Edits to a minibinder against a Rhodothermus transporter

The target was a transporter from Rhodothermus, or possibly one domain of it: MPYLRLRAYGLITALLCLAGSVQAQTPPLTADRPGIGIGTGVVLPETFQIEGGFAYDRAPRFNGYSFGQVLLRYGLNPLVELRVGLQSYRIEDYPRNVELKGVQDPTVGFKVALHDRSGLYVPSAAALFEVRLPVGDRVFRAASVQPTATLALDWPLLPGFSISANGTFTSYWVDSRRFDEGLMTATLNVTLSEALPSGAYFGYAQLFVPGRNQHYLEGGLTLLLTPDLQFDVNGGVGLHERETYFIGAGLVRRFRF

The starting binder had 63 residues: MSKKRKKLIDELGDDVNWYIEEQDLFPPPFRENGDISKGIEEIIDMYLEKLDELEESGEDDDD

Computed backbone of the complex, before any changes:
Amino acid sequence: MPYLRLRAYGLITALLCLAGSVQAQTPPLTADRPGIGIGTGVVLPETFQIEGGFAYDRAPRFNGYSFGQVLLRYGLNPLVELRVGLQSYRIEDYPRNVELKGVQDPTVGFKVALHDRSGLYVPSAAALFEVRLPVGDRVFRAASVQPTATLALDWPLLPGFSISANGTFTSYWVDSRRFDEGLMTATLNVTLSEALPSGAYFGYAQLFVPGRNQHYLEGGLTLLLTPDLQFDVNGGVGLHERETYFIGAGLVRRFRF
Amino acid sequence: MSKKRKKLIDELGDDVNWYIEEQDLFPPPFRENGDISKGIEEIIDMYLEKLDELEESGEDDDD
Repeated sequence: MPYLRLRAYGLITALLCLAGSVQAQTPPLTADRPGIGIGTGVVLPETFQIEGGFAYDRAPRFNGYSFGQVLLRYGLNPLVELRVGLQSYRIEDYPRNVELKGVQDPTVGFKVALHDRSGLYVPSAAALFEVRLPVGDRVFRAASVQPTATLALDWPLLPGFSISANGTFTSYWVDSRRFDEGLMTATLNVTLSEALPSGAYFGYAQLFVPGRNQHYLEGGLTLLLTPDLQFDVNGGVGLHERETYFIGAGLVRRFRF
Repeated sequence: MSKKRKKLIDELGDDVNWYIEEQDLFPPPFRENGDISKGIEEIIDMYLEKLDELEESGEDDDD
């Protein structure tokens, strides 16, 4: 009965492939854009994700444009994701035709899932460690390598509602002097629809830089065009200066291997 | 020093002051400042080129 056994193996193999195909569906992507803060999710193992977009900033005496905002993310294992930030080509236009332009510094780093369960009292958590490499164009190049650490937390409140928080610290040198900067965010996240998967957020940020503190309000919208493709828009205002606002739009694409 | 030359130098001073005052108004990822001294040097280089062009053109207003 060699033909019967061979046909049986062929059928069993086809059913296993078909069953495996059905079982291989992954959850929709989660992105770290839009917005100032980041989430607690890491990219799935052996998955590559590209995030990018455009931003416009308005200040009393300049307009800023960022083209790219490129972030590459790769899932190394269920807990760790590698990251490379290519960032943007940036243009800053000041009065009297003073224009500063160039490629920003890249970053390299990793994100670690610290706690992936959430409850009423225990958030999900992740840590992000990055270094900024001072190899960009002169006007946007850092004086030294700048290490950064971020703690991200997320609490579910109700179905379709969560609060996220970030704390970020960076320390860097200019000549022989050390400077410290901090950033804190708090964000309300809302699911708008599950059928046309979309969400919104509203957030607050506080930037601590040498000599001053800055405060921002921001909000945005996300739309999942497919489980592997997100479109987003966002914007915000500075609370400390008139005519200080920003807007952005972007895309996120996930590739699975 | 000509009137046009003095005007360019005054503008250089204003633009440098404005550049310094306008740092740190936006958070990452919207903006990350570079080394401020390098931005100032770039502004200075722009005005040095304008001054050279003024001298080469012969359009100096003190004639």

The site spanned target strands and loops, mixing aromatics such as Phe62, Tyr94, Tyr216 and Phe246 with many arginines. The binder's first helix lay by target Arg61 and Arg96, its second by Val98 and Arg138, and the loop between them reached across the strands. All structures and outcomes here come from computation, and no affinity was measured. Each mutant was compared with the template, the best design up to that point.

The first edit was Phe26Tyr, in the binder's loop, where the phenyl ring lay against target Asp57, Arg58, Ala59, Phe62, Thr244 and Phe246. The mutant scored below the template. Tyr26 had only a backbone hydrogen bond to target Tyr216, suggesting that the hydroxyl disturbed the ring's fit.

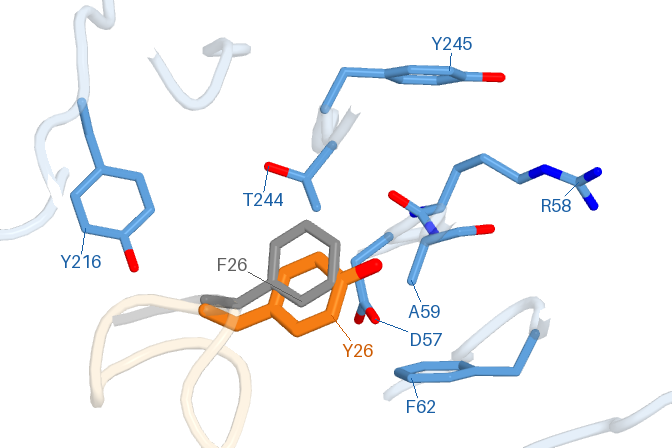
Phe26Tyr near target Asp57, Phe62 and Tyr216, with the old side chain gray, the new one orange and target residues blue. The close-ups each come from a single predicted structure, whose polar contacts are dashed; the discussion ignores those that don't recur across predictions.

Asp35Trp changed a loop residue that paired its backbone with target Arg141 and rested on Ala143. Predicted affinity decreased sharply. No reliable pose emerged, so a lack of room for the indole is only a guess.

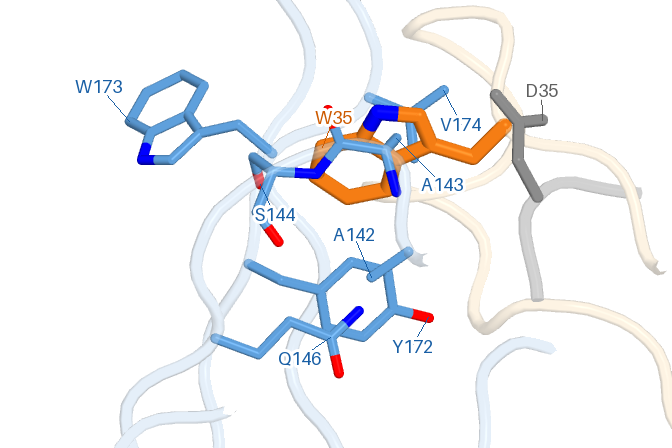
Asp35Trp laid onto the earlier pose, near target Ala143, Gln146 and Tyr172.

Lys50Arg, in the second helix, replaced a lysine that just grazed target Arg96. This mutant scored above the template and took its place. Arg50 hydrogen-bonded to the backbone of target Arg96 and Asn97, probably because guanidinium offers longer reach and more donors than an amine.

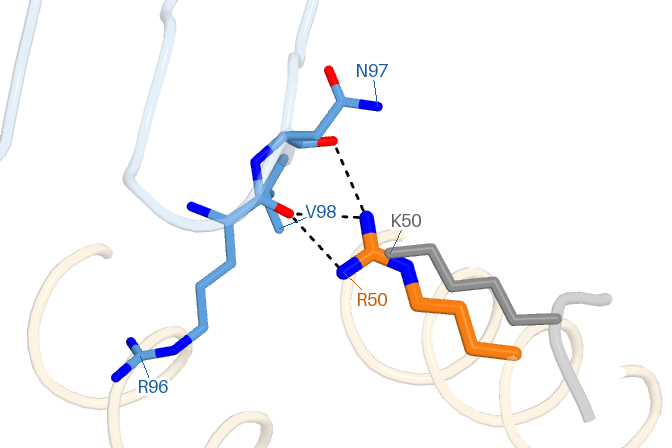
Lys50Arg beside target Arg96, Asn97 and Val98.

Phe26Tyr was tried on this new template, where the ring still covered target Asp57 through Ala59, Phe62 and Thr244. Predicted affinity decreased. Tyr26 kept Asp57 and Phe62 and hydrogen-bonded to target Arg90 and Tyr216, but those bonds apparently did not repay the lost packing.

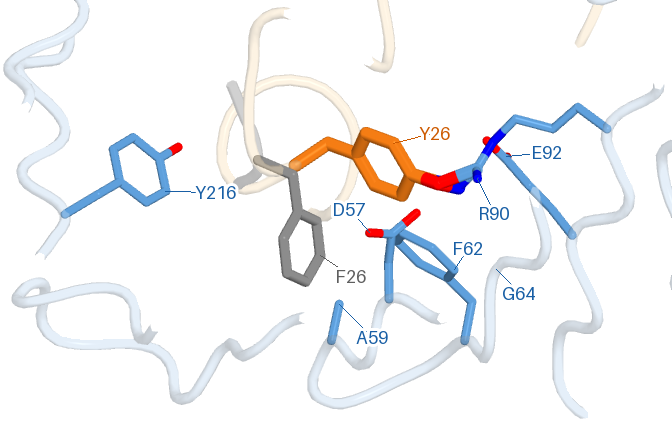
Phe26Tyr among target Asp57, Phe62, Arg90 and Tyr216.

Trp18Phe, Phe30Leu and Met46Lys came together. Trp18, in the first helix, had lain on target Arg61, Pro95 and Arg96; loop residue Phe30 on Ala55, Asp57 and Phe246; and Met46, in the second helix, on Val98. The mutant scored far below the template and could not be placed with confidence. Shrinking both aromatics may have removed too much surface, though no edit was isolated.

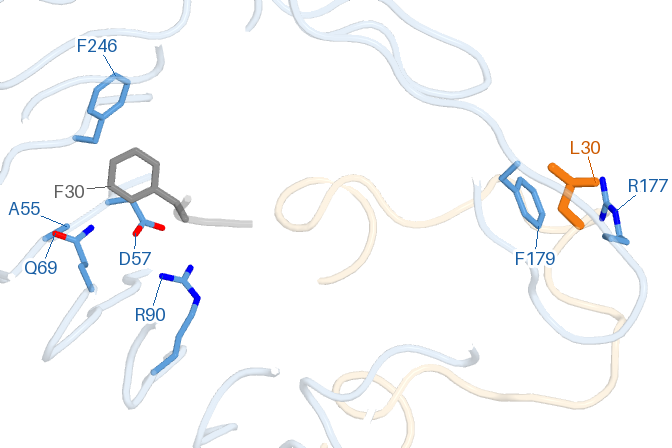
Phe30Leu laid onto the earlier pose, near target Ala55, Asp57 and Phe246.

Glu41Gln neutralized a second-helix residue that formed a salt bridge with target Arg138. Predicted affinity was essentially unchanged, and the template stayed. Gln41 only brushed the arginine, but binder Asp45 now... rather than any one bridge being essential, the neighboring acids Glu42 and Asp45 may have offered enough complementary charge.

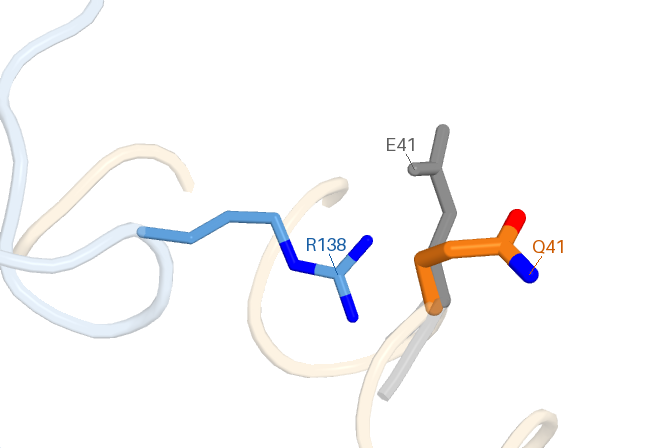
Glu41Gln beside target Arg138.

Gly34Ile added a side chain where the binder's loop had only skimmed target Arg132, Ala142, Gln146 and Val174. Predicted affinity increased, and the edit was carried forward with Arg50. Ile34 settled against target Phe140 and Arg141, likely burying nonpolar surface that glycine could not cover.

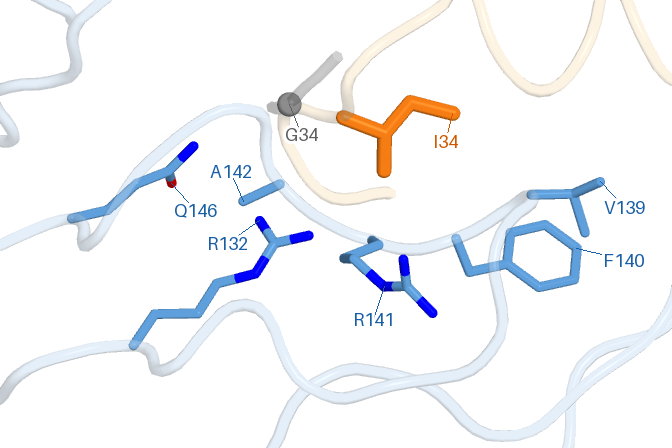
Gly34Ile near target Arg132, Phe140 and Arg141.

The next mutant combined Asp24Leu, Phe26Tyr and Pro27Ser. Asp24 ended the first helix against target Val209 and Arg212, Phe26 occupied its patch around Phe62, and Pro27 lay on Ile36 and Tyr216. It scored below the template. Leu24 and Ser27 made backbone hydrogen bonds to target Arg212 and Tyr216, respectively, while Tyr26 moved to Glu241, suggesting that the loop had slipped from its seat.

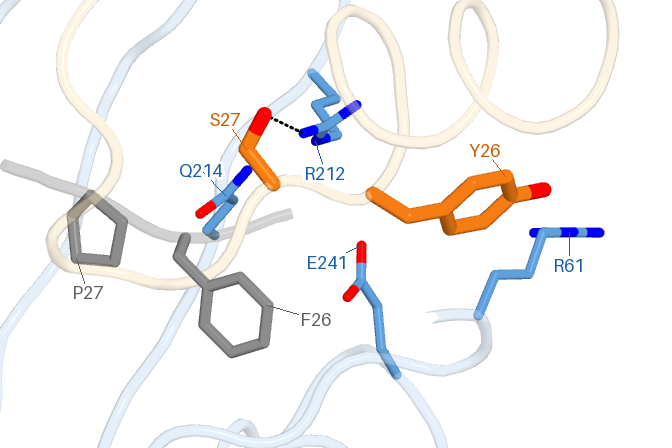
Phe26Tyr and Pro27Ser near target Arg212, Gln214 and Glu241, with the old binder laid onto the new pose.

Phe26Tyr was then tried alone on the Ile34 template, again replacing the ring beside target Phe62 and Phe246. Predicted affinity decreased here too. Tyr26 was left with a backbone hydrogen bond to target Tyr216, reinforcing the inference that this patch suited an unsubstituted ring.

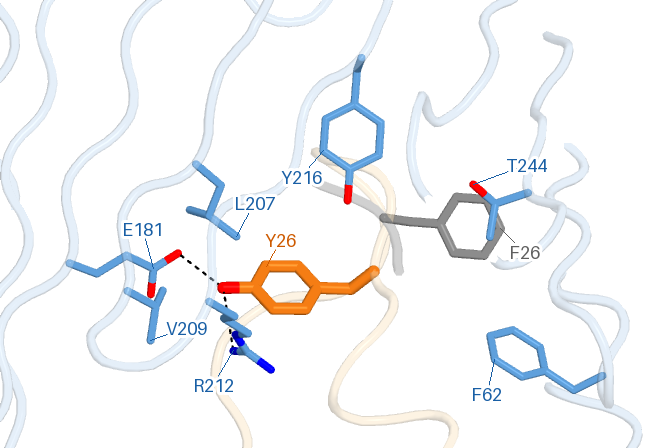
Phe26Tyr near target Phe62, Tyr216 and Thr244.

Lys38Leu altered a second-helix residue that lay along target Arg138 and made a backbone hydrogen bond with it. The mutant scored far below the template. Leu38 shifted to target Arg141, and binder Leu25 lost His240 and Thr244. The branched side chain may have tilted the binder, but these contacts hardly explain so large a drop.

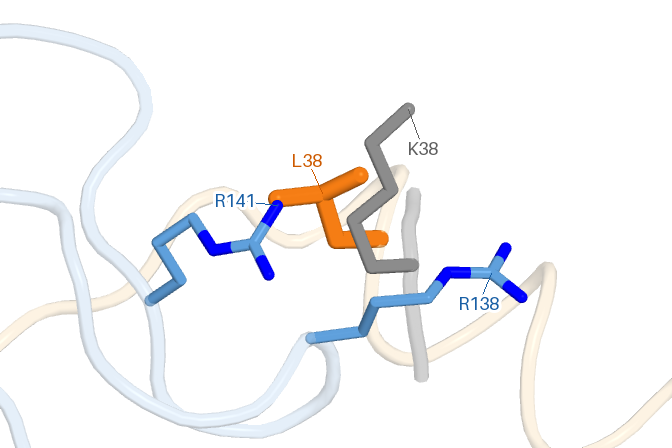
Lys38Leu beside target Arg138 and Arg141.

Pro27Ser by itself replaced the loop proline that rested on target Ile36 and Tyr216. Predicted affinity decreased. Ser27 made only glancing contact with target Asp57 and Tyr216, so proline probably supplied both nonpolar surface and a useful backbone restraint.

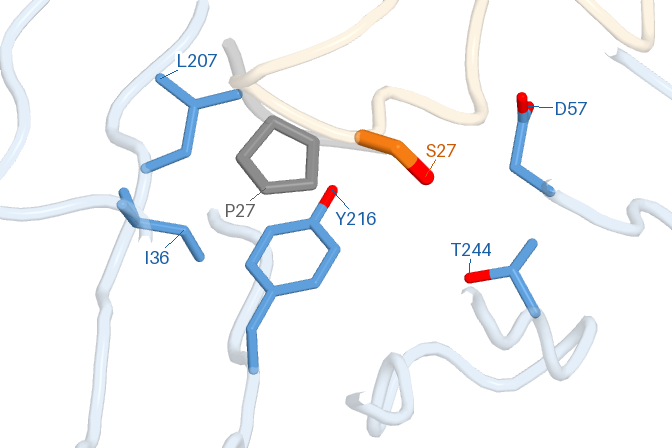
Pro27Ser near target Ile36, Asp57 and Tyr216.

Asp15His and Glu21Lys in the first helix were joined by Arg31Val in the loop. Asp15 had formed a salt bridge with target Arg96, and Glu21 had grazed Arg212. Arg31 had touched target Phe62, paired with Glu92 and hydrogen-bonded to Tyr94, despite the like charge of nearby Arg90. The mutant scored far below the template, without a dependable pose. Losing Arg31's polar contacts, or acidity near the target's arginines, could have been responsible.

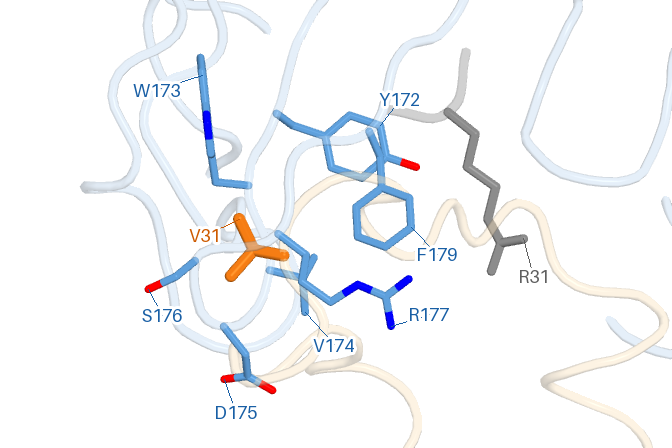
Arg31Val laid onto the earlier pose, near target Tyr172, Arg177 and Phe179.

Another mutant carried Glu21Leu, Pro29Asp and Arg50Lys. Glu21 had scarcely reached target Arg212, Pro29 had no consistent partner, and Arg50 had held the backbone of Arg96 and Asn97. Predicted affinity decreased steeply, and the placement was too uncertain to read. Reverting Arg50 presumably cost something, and losing Pro29 may have loosened the loop.

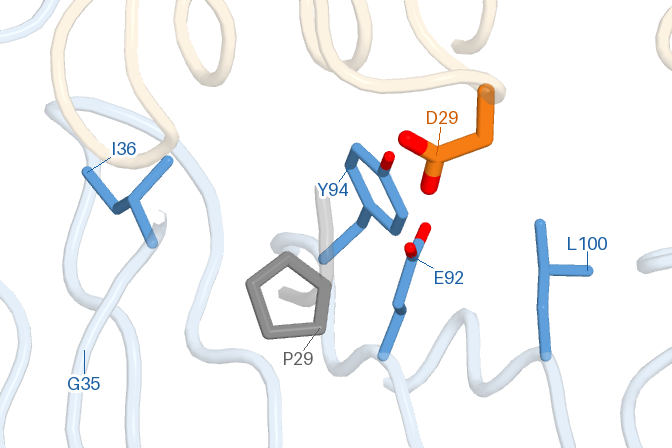
Pro29Asp laid onto the earlier pose, near target Ile36, Glu92 and Tyr94.

Asp24Leu was tested alone, at the helix end beside target Val209 and Arg212. It scored below the template. Leu24 gave up that packing for a backbone hydrogen bond to target Gln214, and binder Asp14 lost its salt bridge with Arg96. Aspartate may have suited this basic surface better, or helped position the helix.

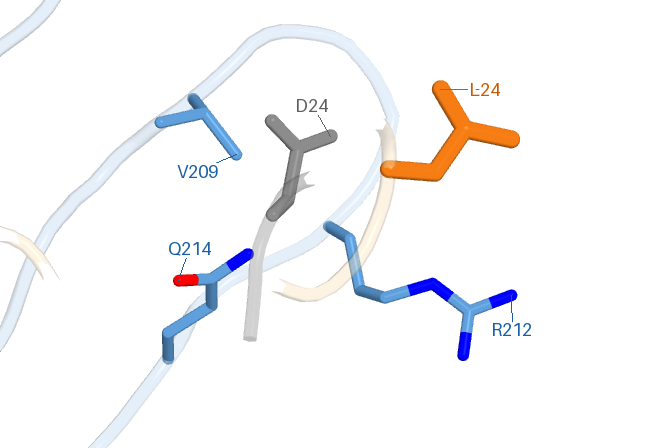
Asp24Leu near target Val209, Arg212 and Gln214.

Tyr19Glu, Glu22Gln and Lys38Asp involved both helices. Tyr19 had covered target Tyr94 and Leu100, Glu22 had lain on Arg61 and Phe62 while hydrogen-bonding to the Arg61 backbone, and Lys38 had flanked Arg138. A large decrease in predicted affinity followed. Glu19 hydrogen-bonded to target Tyr94 but sat near the like-charged Glu92, Gln22 kept only Phe62, and Asp38 formed a salt bridge with Arg138. Repulsion and lost packing plausibly outweighed the new bridge.

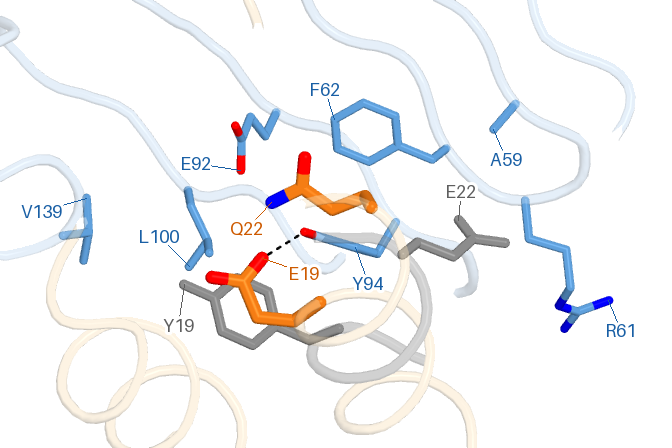
Tyr19Glu and Glu22Gln near target Arg61, Phe62, Glu92 and Tyr94.

Phe30Tyr, Met46Glu and Glu53Lys were made together. Phe30 had touched target Ala55 and Phe246, with a backbone hydrogen bond to Arg90; Met46 had touched Val98; and Glu53, in the second helix, had no regular partner. The mutant scored about level with the template, which was retained. Tyr30 preserved the old contacts and added a hydrogen bond to target Asn234, Glu46 drew back from Val98, and Lys53 remained free. The edits were either mild or offset one another.

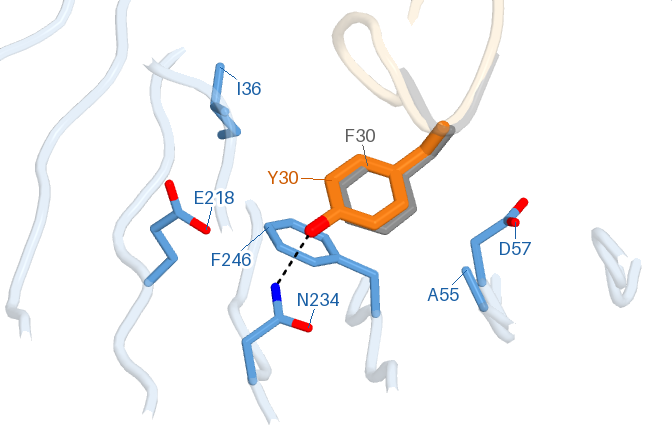
Phe30Tyr near target Ala55, Asn234 and Phe246.

Asp15Asn, Leu25Asn and Glu32Gln each introduced an amide. Asp15 had formed a salt bridge with target Arg96, and loop residue Glu32 one with Arg132. Leu25, also in the loop, had lain on target His240 and Thr244, with backbone hydrogen bonds to Tyr216 and His240. Predicted affinity increased, making this mutant the template. Asn15 hydrogen-bonded to the target's Pro95 backbone and touched Val98, Asn25 hydrogen-bonded to Arg212, and Gln32 made a backbone hydrogen bond to Arg132. Well-placed neutral groups apparently made up for the lost bridges, though none can be credited alone.

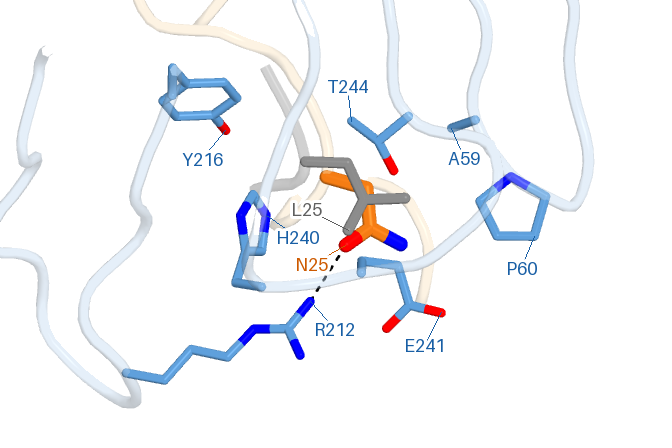
Leu25Asn near target Arg212, Tyr216 and His240.

That mutant was the best overall, carrying Asp15Asn, Leu25Asn, Glu32Gln, Gly34Ile and Lys50Arg. It scored far above the starting binder, with a confidently modelled interface: MSKKRKKLIDELGDNVNWYIEEQDNFPPPFRQNIDISKGIEEIIDMYLERLDELEESGEDDDD

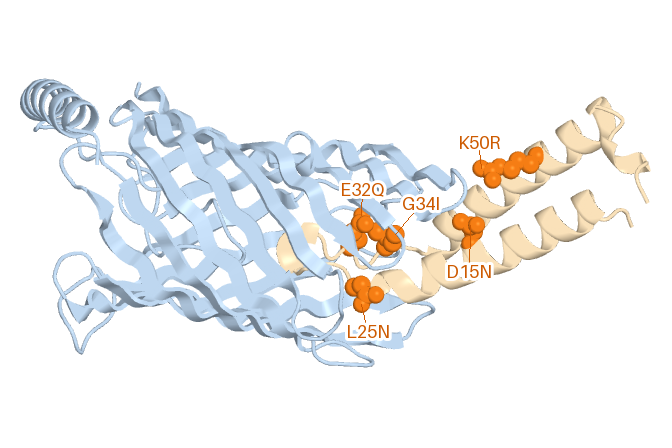
The final complex, with the target pale blue, the binder pale orange and side chains that differ from the start as orange spheres.

The predictions favored a binder whose loop laid nonpolar side chains on the target: Phe26 by Phe62, Pro27 by Tyr216, an aromatic at position 30 by Ala55 and Phe246, and Ile34 on Phe140 and Arg141. Binder Asp35 paired its backbone with target Arg141 alongside. On the helices, Trp18 and Tyr19 covered the target's Tyr94 to Arg96 stretch, although neither was tested alone, and Arg50 suited the backbone of Arg96 and Asn97. Acids at binder positions 41, 42 and 45 faced target Arg138, but Glu41's charge was dispensable, and amides at 15, 25 and 32 were favored as a set.

The substitutions to avoid, on these predictions, were tyrosine at binder position 26, serine at 27, tryptophan at 35, and leucine at 24 or 38. New hydrogen bonds and salt bridges did not reliably raise predicted affinity when they came at the expense of existing packing.